A tryptophan, the bulkiest of the amino acids, sits in a helix at the binding site of this target, a thioester dehydrase family protein from Fibrobacter (the sequence may cover just one domain). Strands and loops complete the surface, against which an 89-residue minibinder was varied. All structures and binding effects described here were predicted by computer, and none was measured.

Target sequence: MTEVFDTKDLVSELVPHKGKMLLLNRVRDYDLKENSITTEIDIACDNMFYEDELGGVPVWVAFEYMAQSVSALSGICGRAKGEKPKTGFIMSVSGFKADVPVFKEGETVVVNVLENIRMDKAVTFEGFATVNGTLAVTAKLNTVEVDDPKSSLNLN

Starting binder sequence: MSREEIEELARFLFEKAKEKYEELEEESPDFEELLSEESFFFPHTYEGHVYAVQIVDGYMSIFKPDGNNIKLIYLAEVDEELNFKVLLE

Modelled complex:
């Protein structure tokens, strides 16, 4: 039976982000074979990156929406295997291209991330953010998956 | 920006992120847990520039948004004794 993550409380079970730090409102869909996920973010004035002067969230925040989407995908994958989710951090963001400067209050940002290249722990994801049915942001996220910190210590 | 300036900025932003993490915790903050098991993403404005700090599993990254672009400007490992091992500057 496919699990549903259509509330923020349910999404919080997938990721280590807490409270306002969790930016995703829900998971719309995911595919563990292709290692892809689609999430949604509702832009509201209580969002952590909301700027009153802009009437919304600056578009560069999309890279964090994409990063948290990768984290949520890892959480779903870990639950499916009965394992702890792998965590990772962004090494770089390349090809970031935005067609709008701001995600406006009341908009829902639909984010899709998809694994493109995996070289051991180095994983590149392609990211897309869509607003009102129009592609607004594309980017490539170069990530590194980290194991338990105890794994690092085993080298001594 | 010089290496010395980036390192000063990184230490400053780390302390601001730690302060914010401690502010957001309802109970006793556990900074070792932040460094090992949690993810934290924190924007901060310093001298008129926005910086986004990411702390994940003992790694600290600093991103600088610039219009419609974003750059990673600093990456370090932070150990339990709060020593920084710079990986990218």
């Amino acid at each position: 039976m496919t699990e549903v993550f259509d509330t923020k409380d349910l999404v919080s079970e997938l990721v280590p982000h807490k409270g306002k730090m969790l930016l995703l409102n829900r998971v719309r869909d995911y595919d563990l074979k292709e290692n892809s996920i689609t999430t949604e973010i509702d832009i509201a004035c209580d969002n952590m990156f909301y700027e009153d002067e802009l009437g919304g969230v600056p578009v560069w925040v999309a890279f964090e929406y994409m990063a948290q989407s990768v984290s949520a995908l890892s959480g779903i994958c870990g639950r499916a295997k009965g394992e702890k989710p792998k965590t990772g951090f962004i090494m770089s963001v390349s090809g970031f291209k935005a067609d709008v400067p701001v995600f406006k209050e009341g908009e829902t940002v639909v984010v899709n991330v998809l694994e493109n290249i995996r070289m051991d722990k180095a994983v590149t994801f392609e990211g897309f953010a869509t607003v009102n049915g129009t592609l607004a942001v594309t980017a490539k996220l170069n990530t590194v998956e980290v194991d338990d910190p105890k794994s690092s210590l085993n080298l001594n | 920006m010089s290496r010395e300036e980036i390192e000063e900025l990184a230490r400053f932003l780390f302390e601001k992120a730690k302060e914010k993490y401690e502010e957001l915790e309802e109970e006793s903050p556990d900074f070792e847990e932040l460094l090992s098991e949690e993810s934290f993403f924190f924007p901060h404005t310093y001298e008129g520039h926005v910086y986004a700090v990411q702390i994940v599993d003992g790694y600290m990254s600093i991103f600088k948004p610039d219009g419609n672009n974003i750059k990673l400007i600093y990456l370090a490992e932070v150990d339990e004794e709060l020593n920084f091992k710079v990986l990218l500057e």

In the starting model, the binder's strands laid hydrophobic side chains against the target's F49, W60, F63, F89 and F96, while a binder loop met the target's H17 and K18. Each mutant was built on, and compared with, the best design so far, called the current lead. Changes always refer to the binder.

The first mutant was S39P+N69E+I70M. Loop residue S39 had rested on the target's H17. In the fourth strand, N69 had grazed target F96, and I70 had packed against target F63, V93 and F96. According to the prediction, adding these changes should make binding about the same. P39 also reached target P16, but the other two kept their partners, suggesting that methionine could fill in for isoleucine. The starting design remained the lead.

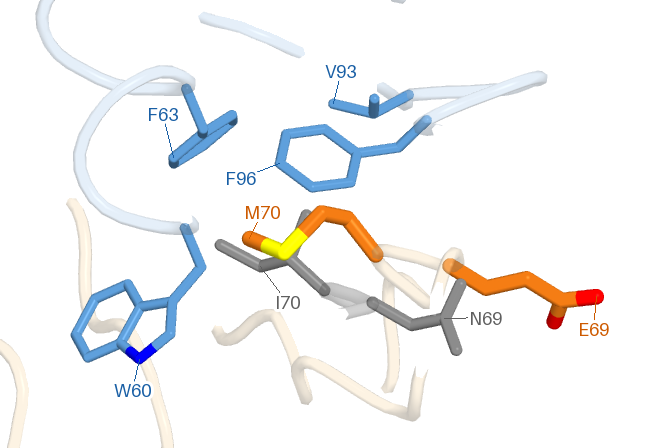
I70M and N69E near target W60, F63, V93 and F96, with old side chains gray, new ones orange and target residues blue. In every panel, a dashed line is a polar contact in that particular model; the text goes by what most predictions agree on, which may be fewer bonds.

In E25Q+Q54S+N68M, E25 had no lasting target contact, strand residue Q54 had brushed target E64, F89 and I90, and loop residue N68 had brushed F96 and A98. Introducing the changes left predicted affinity roughly level, and they were dropped. M68 lay against target F96 and K97 and formed a backbone hydrogen bond with F96. Losing binder E38's salt bridge to target K18 and binder P65's contact with W60 may have offset that gain.

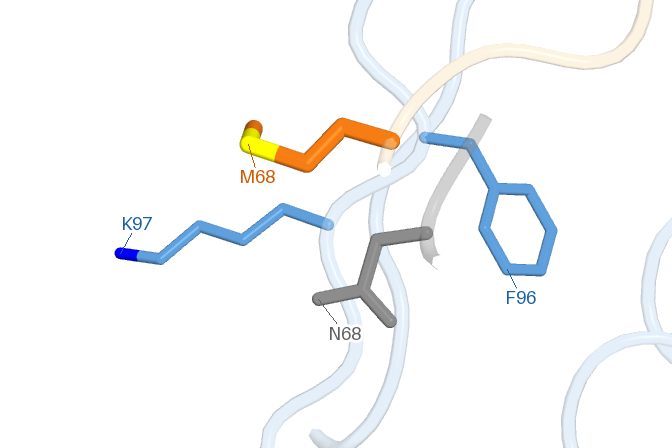
N68M beside target F96 and K97, with the old binder overlaid on the new pose.

The binder was next changed by K20R+Y59F+P65L. Helical K20 had made no stable contact, while in the third strand Y59 had leaned on target F89 and P65 on W60. What followed was an enhancement of predicted binding, and this became the lead. F59 added target P149 and L153, R20 skimmed M48, and L65 stayed on W60. Backbone hydrogen bonds appeared from binder S39, I70 and L72 to target P16, V93 and M91, respectively. Removing tyrosine's hydroxyl plausibly suited the nonpolar patch, although no change was tested alone.

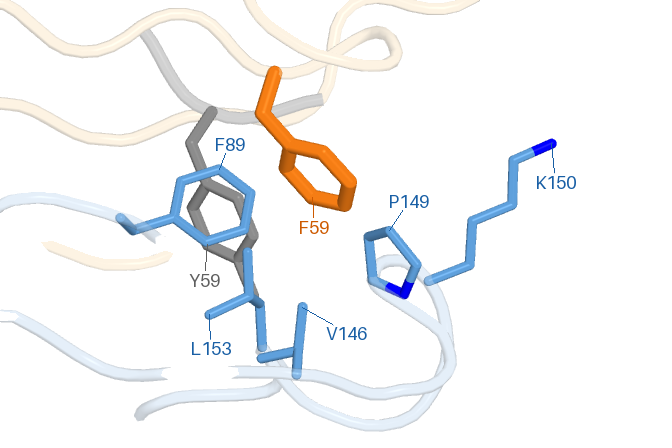
Y59F among target F89, V146, P149, K150 and L153.

S39V+N69Q replaced a serine that touched target P16 and H17 and a strand asparagine that lightly met V93, S94 and G95. When these entered the current lead, modelled binding declined, so neither was kept. V39 retained the packing without the backbone bond to P16, Q69 grazed only V93, and binder E33 lost a salt bridge to target K18. Valine, branched close to its backbone, may have fitted this loop poorly.

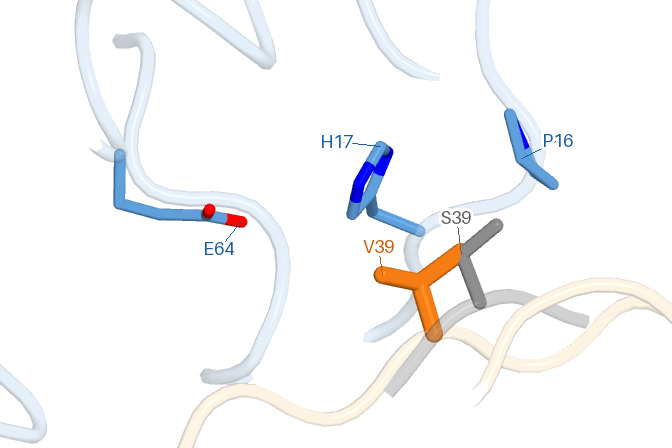
S39V with target P16, H17 and E64.

S39P+L65F altered the same serine, along with the leucine on target W60. In this variant, predicted recognition of the target was better, and it took over as lead. P39 packed on target P16 and H17, and F65 on W60. The backbone bond and E33 salt bridge vanished here too, so their loss alone could hardly explain the previous decline. Since S39P had appeared in a neutral mutant, an aromatic ring against the tryptophan was an attractive, though unproven, explanation.

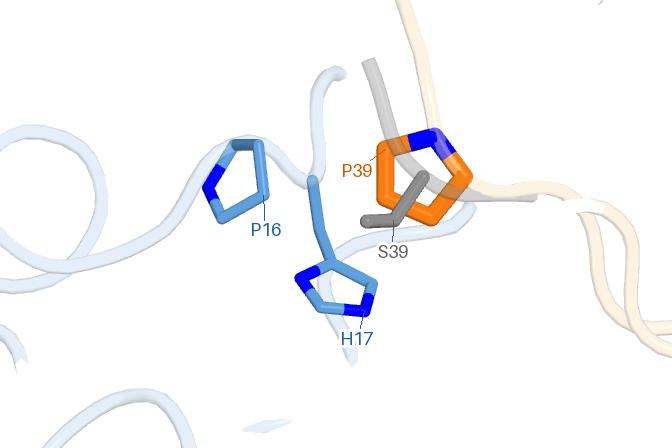
S39P against target P16 and H17.

P39M+F41N+N68Y changed that proline, a first-strand phenylalanine lying against target F49, F63 and E64, and an asparagine whose backbone now bonded to target G95 and F96. Adding these should make binding far weaker, the model indicated, and the lead stood. No reliable bound arrangement emerged, so new contacts could not be read. Putting a small polar amide among the target's aromatic rings was a likely cause, but the loop changes could have contributed.

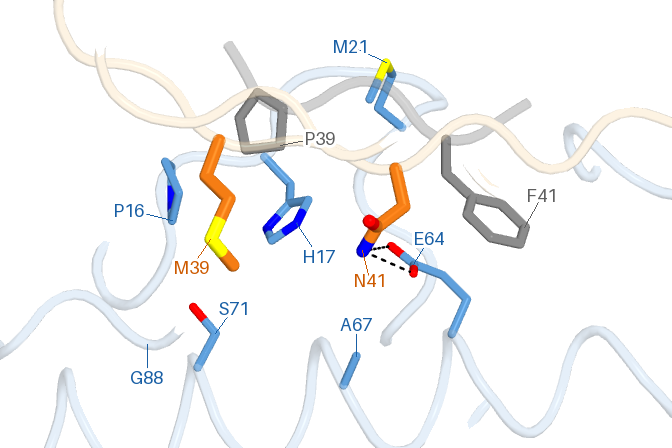
F41N and P39M with target P16, H17, M21, E64, A67, S71 and G88.

P43I+Q54K+F63M involved three strand positions. P43 had touched target F49 and W60, Q54 had hydrogen-bonded to E64, and the binder's F63 had packed on the target's F63 and I90. Introducing the changes kept computed affinity about where it was, and they were set aside. K54 formed a salt bridge with target E64, but I43 lost F49 and M63 only skimmed its neighbors. Better charge pairing may have been cancelled by looser packing.

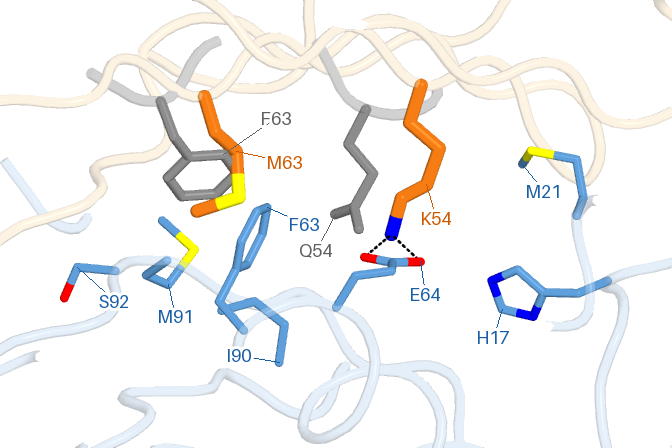
F63M and Q54K with target H17, M21, F63, E64, I90, M91 and S92.

Then came E38A+F65L+G67N. Loop residue E38 had lain along target K18 and F65 on W60, while G67 had no regular partner. The predicted result was impaired binding, leaving the lead in place. A38 merely brushed target P16, N67 found no partner, and binder Q54 lost its bond to E64. L65 still met W60, but the smaller side chain there, or the lost acid beside the target's lysine, could have been costly.

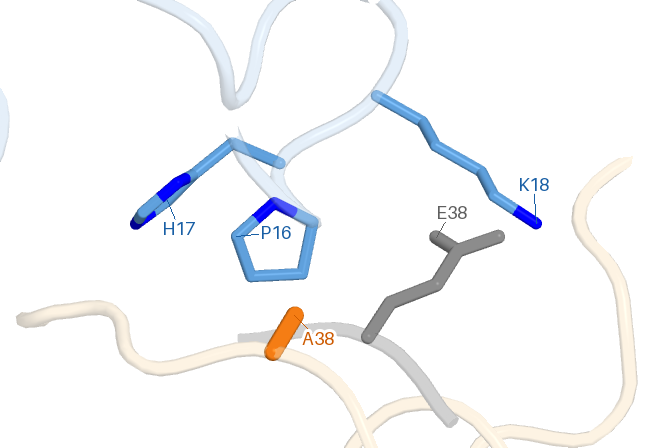
E38A near target P16, H17 and K18.

In F40L+L87G+L88T, F40 had packed on target M21 and M48. In the fifth strand, L87 had lightly touched target L153, L155 and N156, and L88 only N156. With these changes, expected binding fell sharply, and the mutant was discarded. L40 scarcely reached M21, G87 scarcely reached L155, and T88 lost contact, although binder F42 took up both methionines. Besides removing hydrophobic bulk, a flexible glycine may have destabilized the binder's strand.

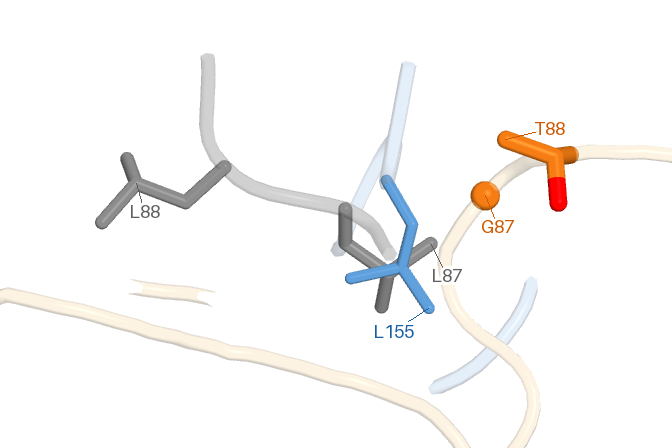
L87G and L88T near target L155, with the old binder overlaid on the new pose.

S36I+F40I+L72F combined a helical serine lacking stable contacts, the phenylalanine on target M21 and M48, and a strand leucine on M91. Predicted recognition was much poorer, and nothing was carried forward. The model could not place the binder with confidence. Both aliphatic replacements of F40 had now appeared in heavy losses, hinting that the methionines favored a ring, though crowding by F72 was also possible.

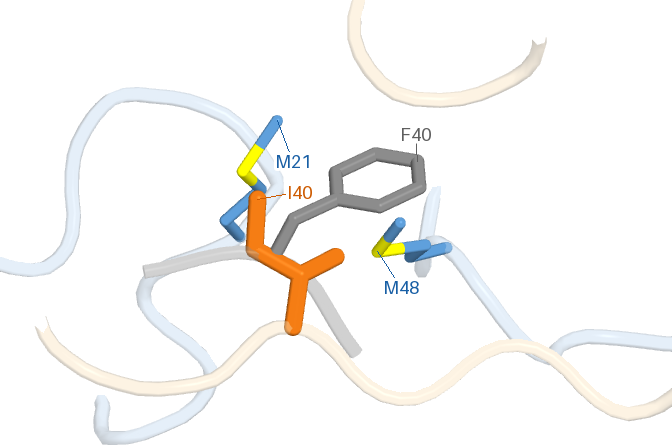
F40I beside target M21 and M48.

E38P+N68G+L75Q replaced the glutamate on target K18, the asparagine backbone-bonded to G95 and F96, and a strand leucine then without a persistent partner. Adding this set was predicted to weaken binding greatly, so the lead was retained. The pose was too uncertain to interpret. Proline restricts a backbone and glycine loosens it, so either might have distorted a contact loop.

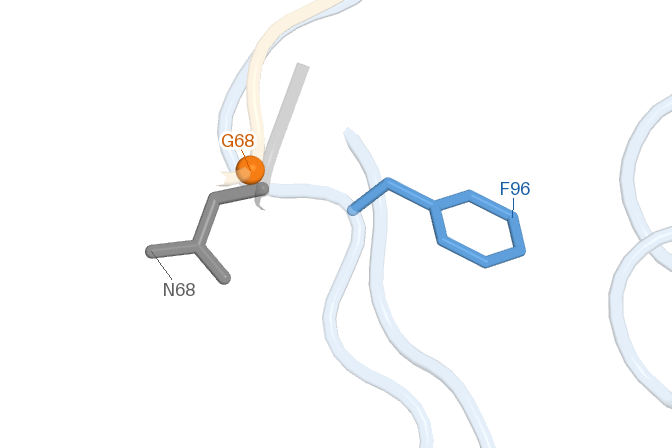
N68G near target F96.

In E25Y+Q54K+E77Y, neither glutamate had engaged the target steadily, and Q54 had hydrogen-bonded to target E64. Introducing the changes raised predicted affinity and gave a new lead. K54 again made a salt bridge with E64, this time with binder P43 and F63 unchanged. Y77, in the fourth strand, packed on target K150 and L155, while Y25 remained unengaged. Binder D57 also paired with K150, and L75 met target F89. Charge pairing and added aromatic surface probably shared the benefit.

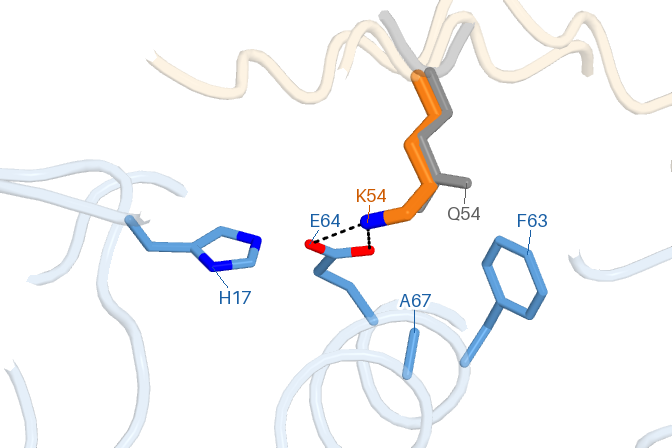
Q54K with target H17, F63, E64 and A67.

The binder was then changed by P39V+F65N+K85Q. P39 had rested on target P16 and H17, F65 on W60 and F63, and fifth-strand K85 on L155. Modelled binding was impaired, and the changes were dropped. V39 shifted to target H17 and M21, and Q85 met L153 and hydrogen-bonded to the N154 backbone, but N65 held no contact. Abandoning the tryptophan seemed the likeliest cost, although valine at 39 had also featured in an earlier decline.

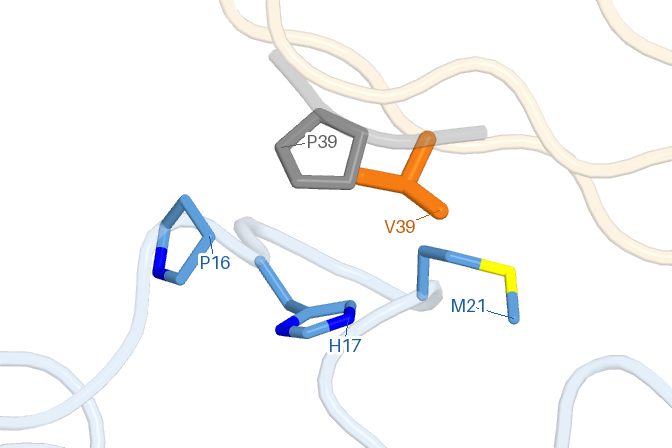
P39V with target P16, H17 and M21.

D57E+N68L+N69E altered a loop aspartate paired with target K150, the asparagine bonded to and packed on G95 and F96, and its neighbor, which grazed V93 through G95. When these entered the current lead, computed binding improved, and all were kept. E57 traded the salt bridge for a hydrogen bond to target T87. L68 preserved the backbone bonds and packed on G95 and K97, while E69 settled on S94. Binder L72 lost its backbone bond to M91, and L75 left F89. A closer fit along the target's strand and adjoining loop may have outweighed those losses.

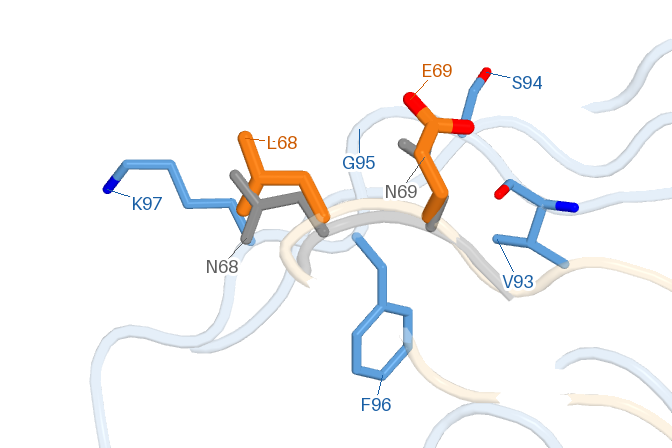
N68L and N69E along target V93, S94, G95, F96 and K97.

S61T+D66E made two conservative changes in the third strand, where S61 had just reached target F89 and D66 had no consistent partner. Predicted recognition was essentially intact, and the lead did not change. Neither new residue held a contact, suggesting that these positions were peripheral.

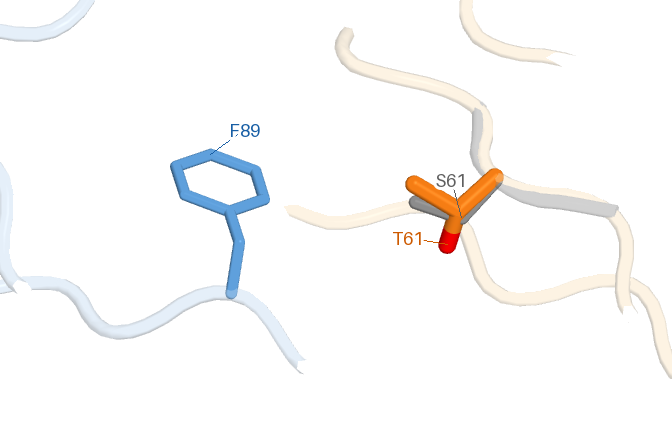
S61T near target F89.

In V50A+E57M+L87V, strand residue V50 had skimmed target W60, E57 had bonded to T87, and L87 had packed on L153 and L155. Adding these should make binding much weaker, by the model's estimate, and they were rejected. A50 packed on W60, M57 moved to target P149, and V87 kept both leucines. Binder F65, however, left target W60 and F63 for F96. That displacement and the lost T87 bond offered plausible reasons.

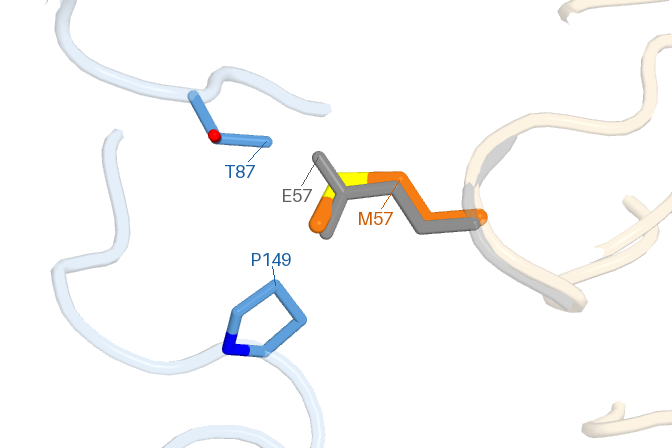
E57M with target T87 and P149.

R20A+L68K+E69M replaced an arginine grazing target M48, the leucine on G95 and K97, and the glutamate on S94. Introducing them lowered predicted affinity greatly, and they were not kept. A20 lost contact, K68 retained the backbone bonds but packed on F96 instead of K97, and M69 stayed on S94. Binder E57 lost its T87 bond, while L72 and L75 regained earlier contacts. These modest shifts did not explain so large a drop, though adding a positive charge and removing a negative one near target K97 may have mattered.

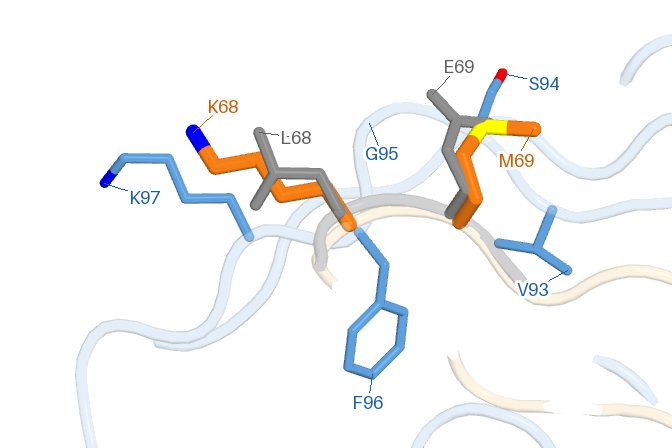
L68K and E69M along target V93, S94, G95, F96 and K97.

The best design overall was therefore the lead that emerged from D57E+N68L+N69E. Relative to the start it carried K20R+E25Y+S39P+Q54K+D57E+Y59F+P65F+N68L+N69E+E77Y, with far better predicted binding and a confidently modelled interface.

Final binder sequence: MSREEIEELARFLFEKAKERYEELYEESPDFEELLSEEPFFFPHTYEGHVYAVKIVEGFMSIFKFDGLEIKLIYLAYVDEELNFKVLLE

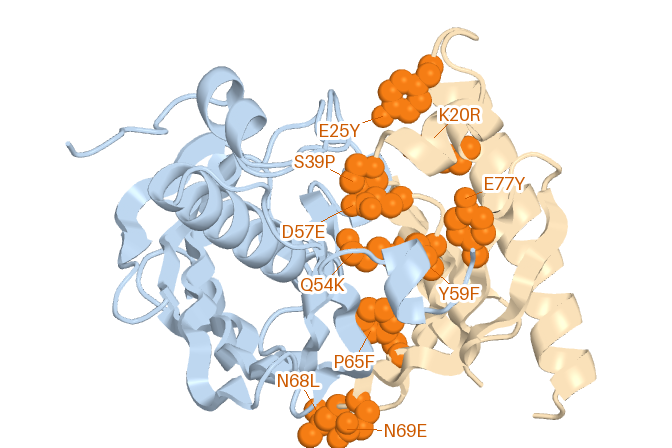
The final complex, with the target pale blue, the binder pale orange and side chains that differ from the start shown as orange spheres.

The predictions favored broad hydrophobic coverage of this target, with the caution that changes were always tested in groups. Phenylalanines at binder positions 41, 63 and 65, with proline at 43, covered the target's F49, W60 and F63. Binder F40 lay on target M21, while F59, Y77 and L87 covered the patch formed by F89, P149, K150, L153 and L155. Binder L68, E69, I70 and L72 followed the target from M91 to K97, combining side-chain packing with backbone hydrogen bonds from 68 and 70. The preferred polar partners were lysine at 54 for target E64 and glutamate at 57 for T87, while E38 and P39 suited the target's P16 to K18 loop.

The models disfavored mutants that put small polar residues at binder positions 41 or 65, removed the ring at 40, shortened L87, replaced E38 or placed valine at 39. They also disfavored those with glycine, tyrosine or lysine at 68, even when, as with lysine, the backbone bonds survived.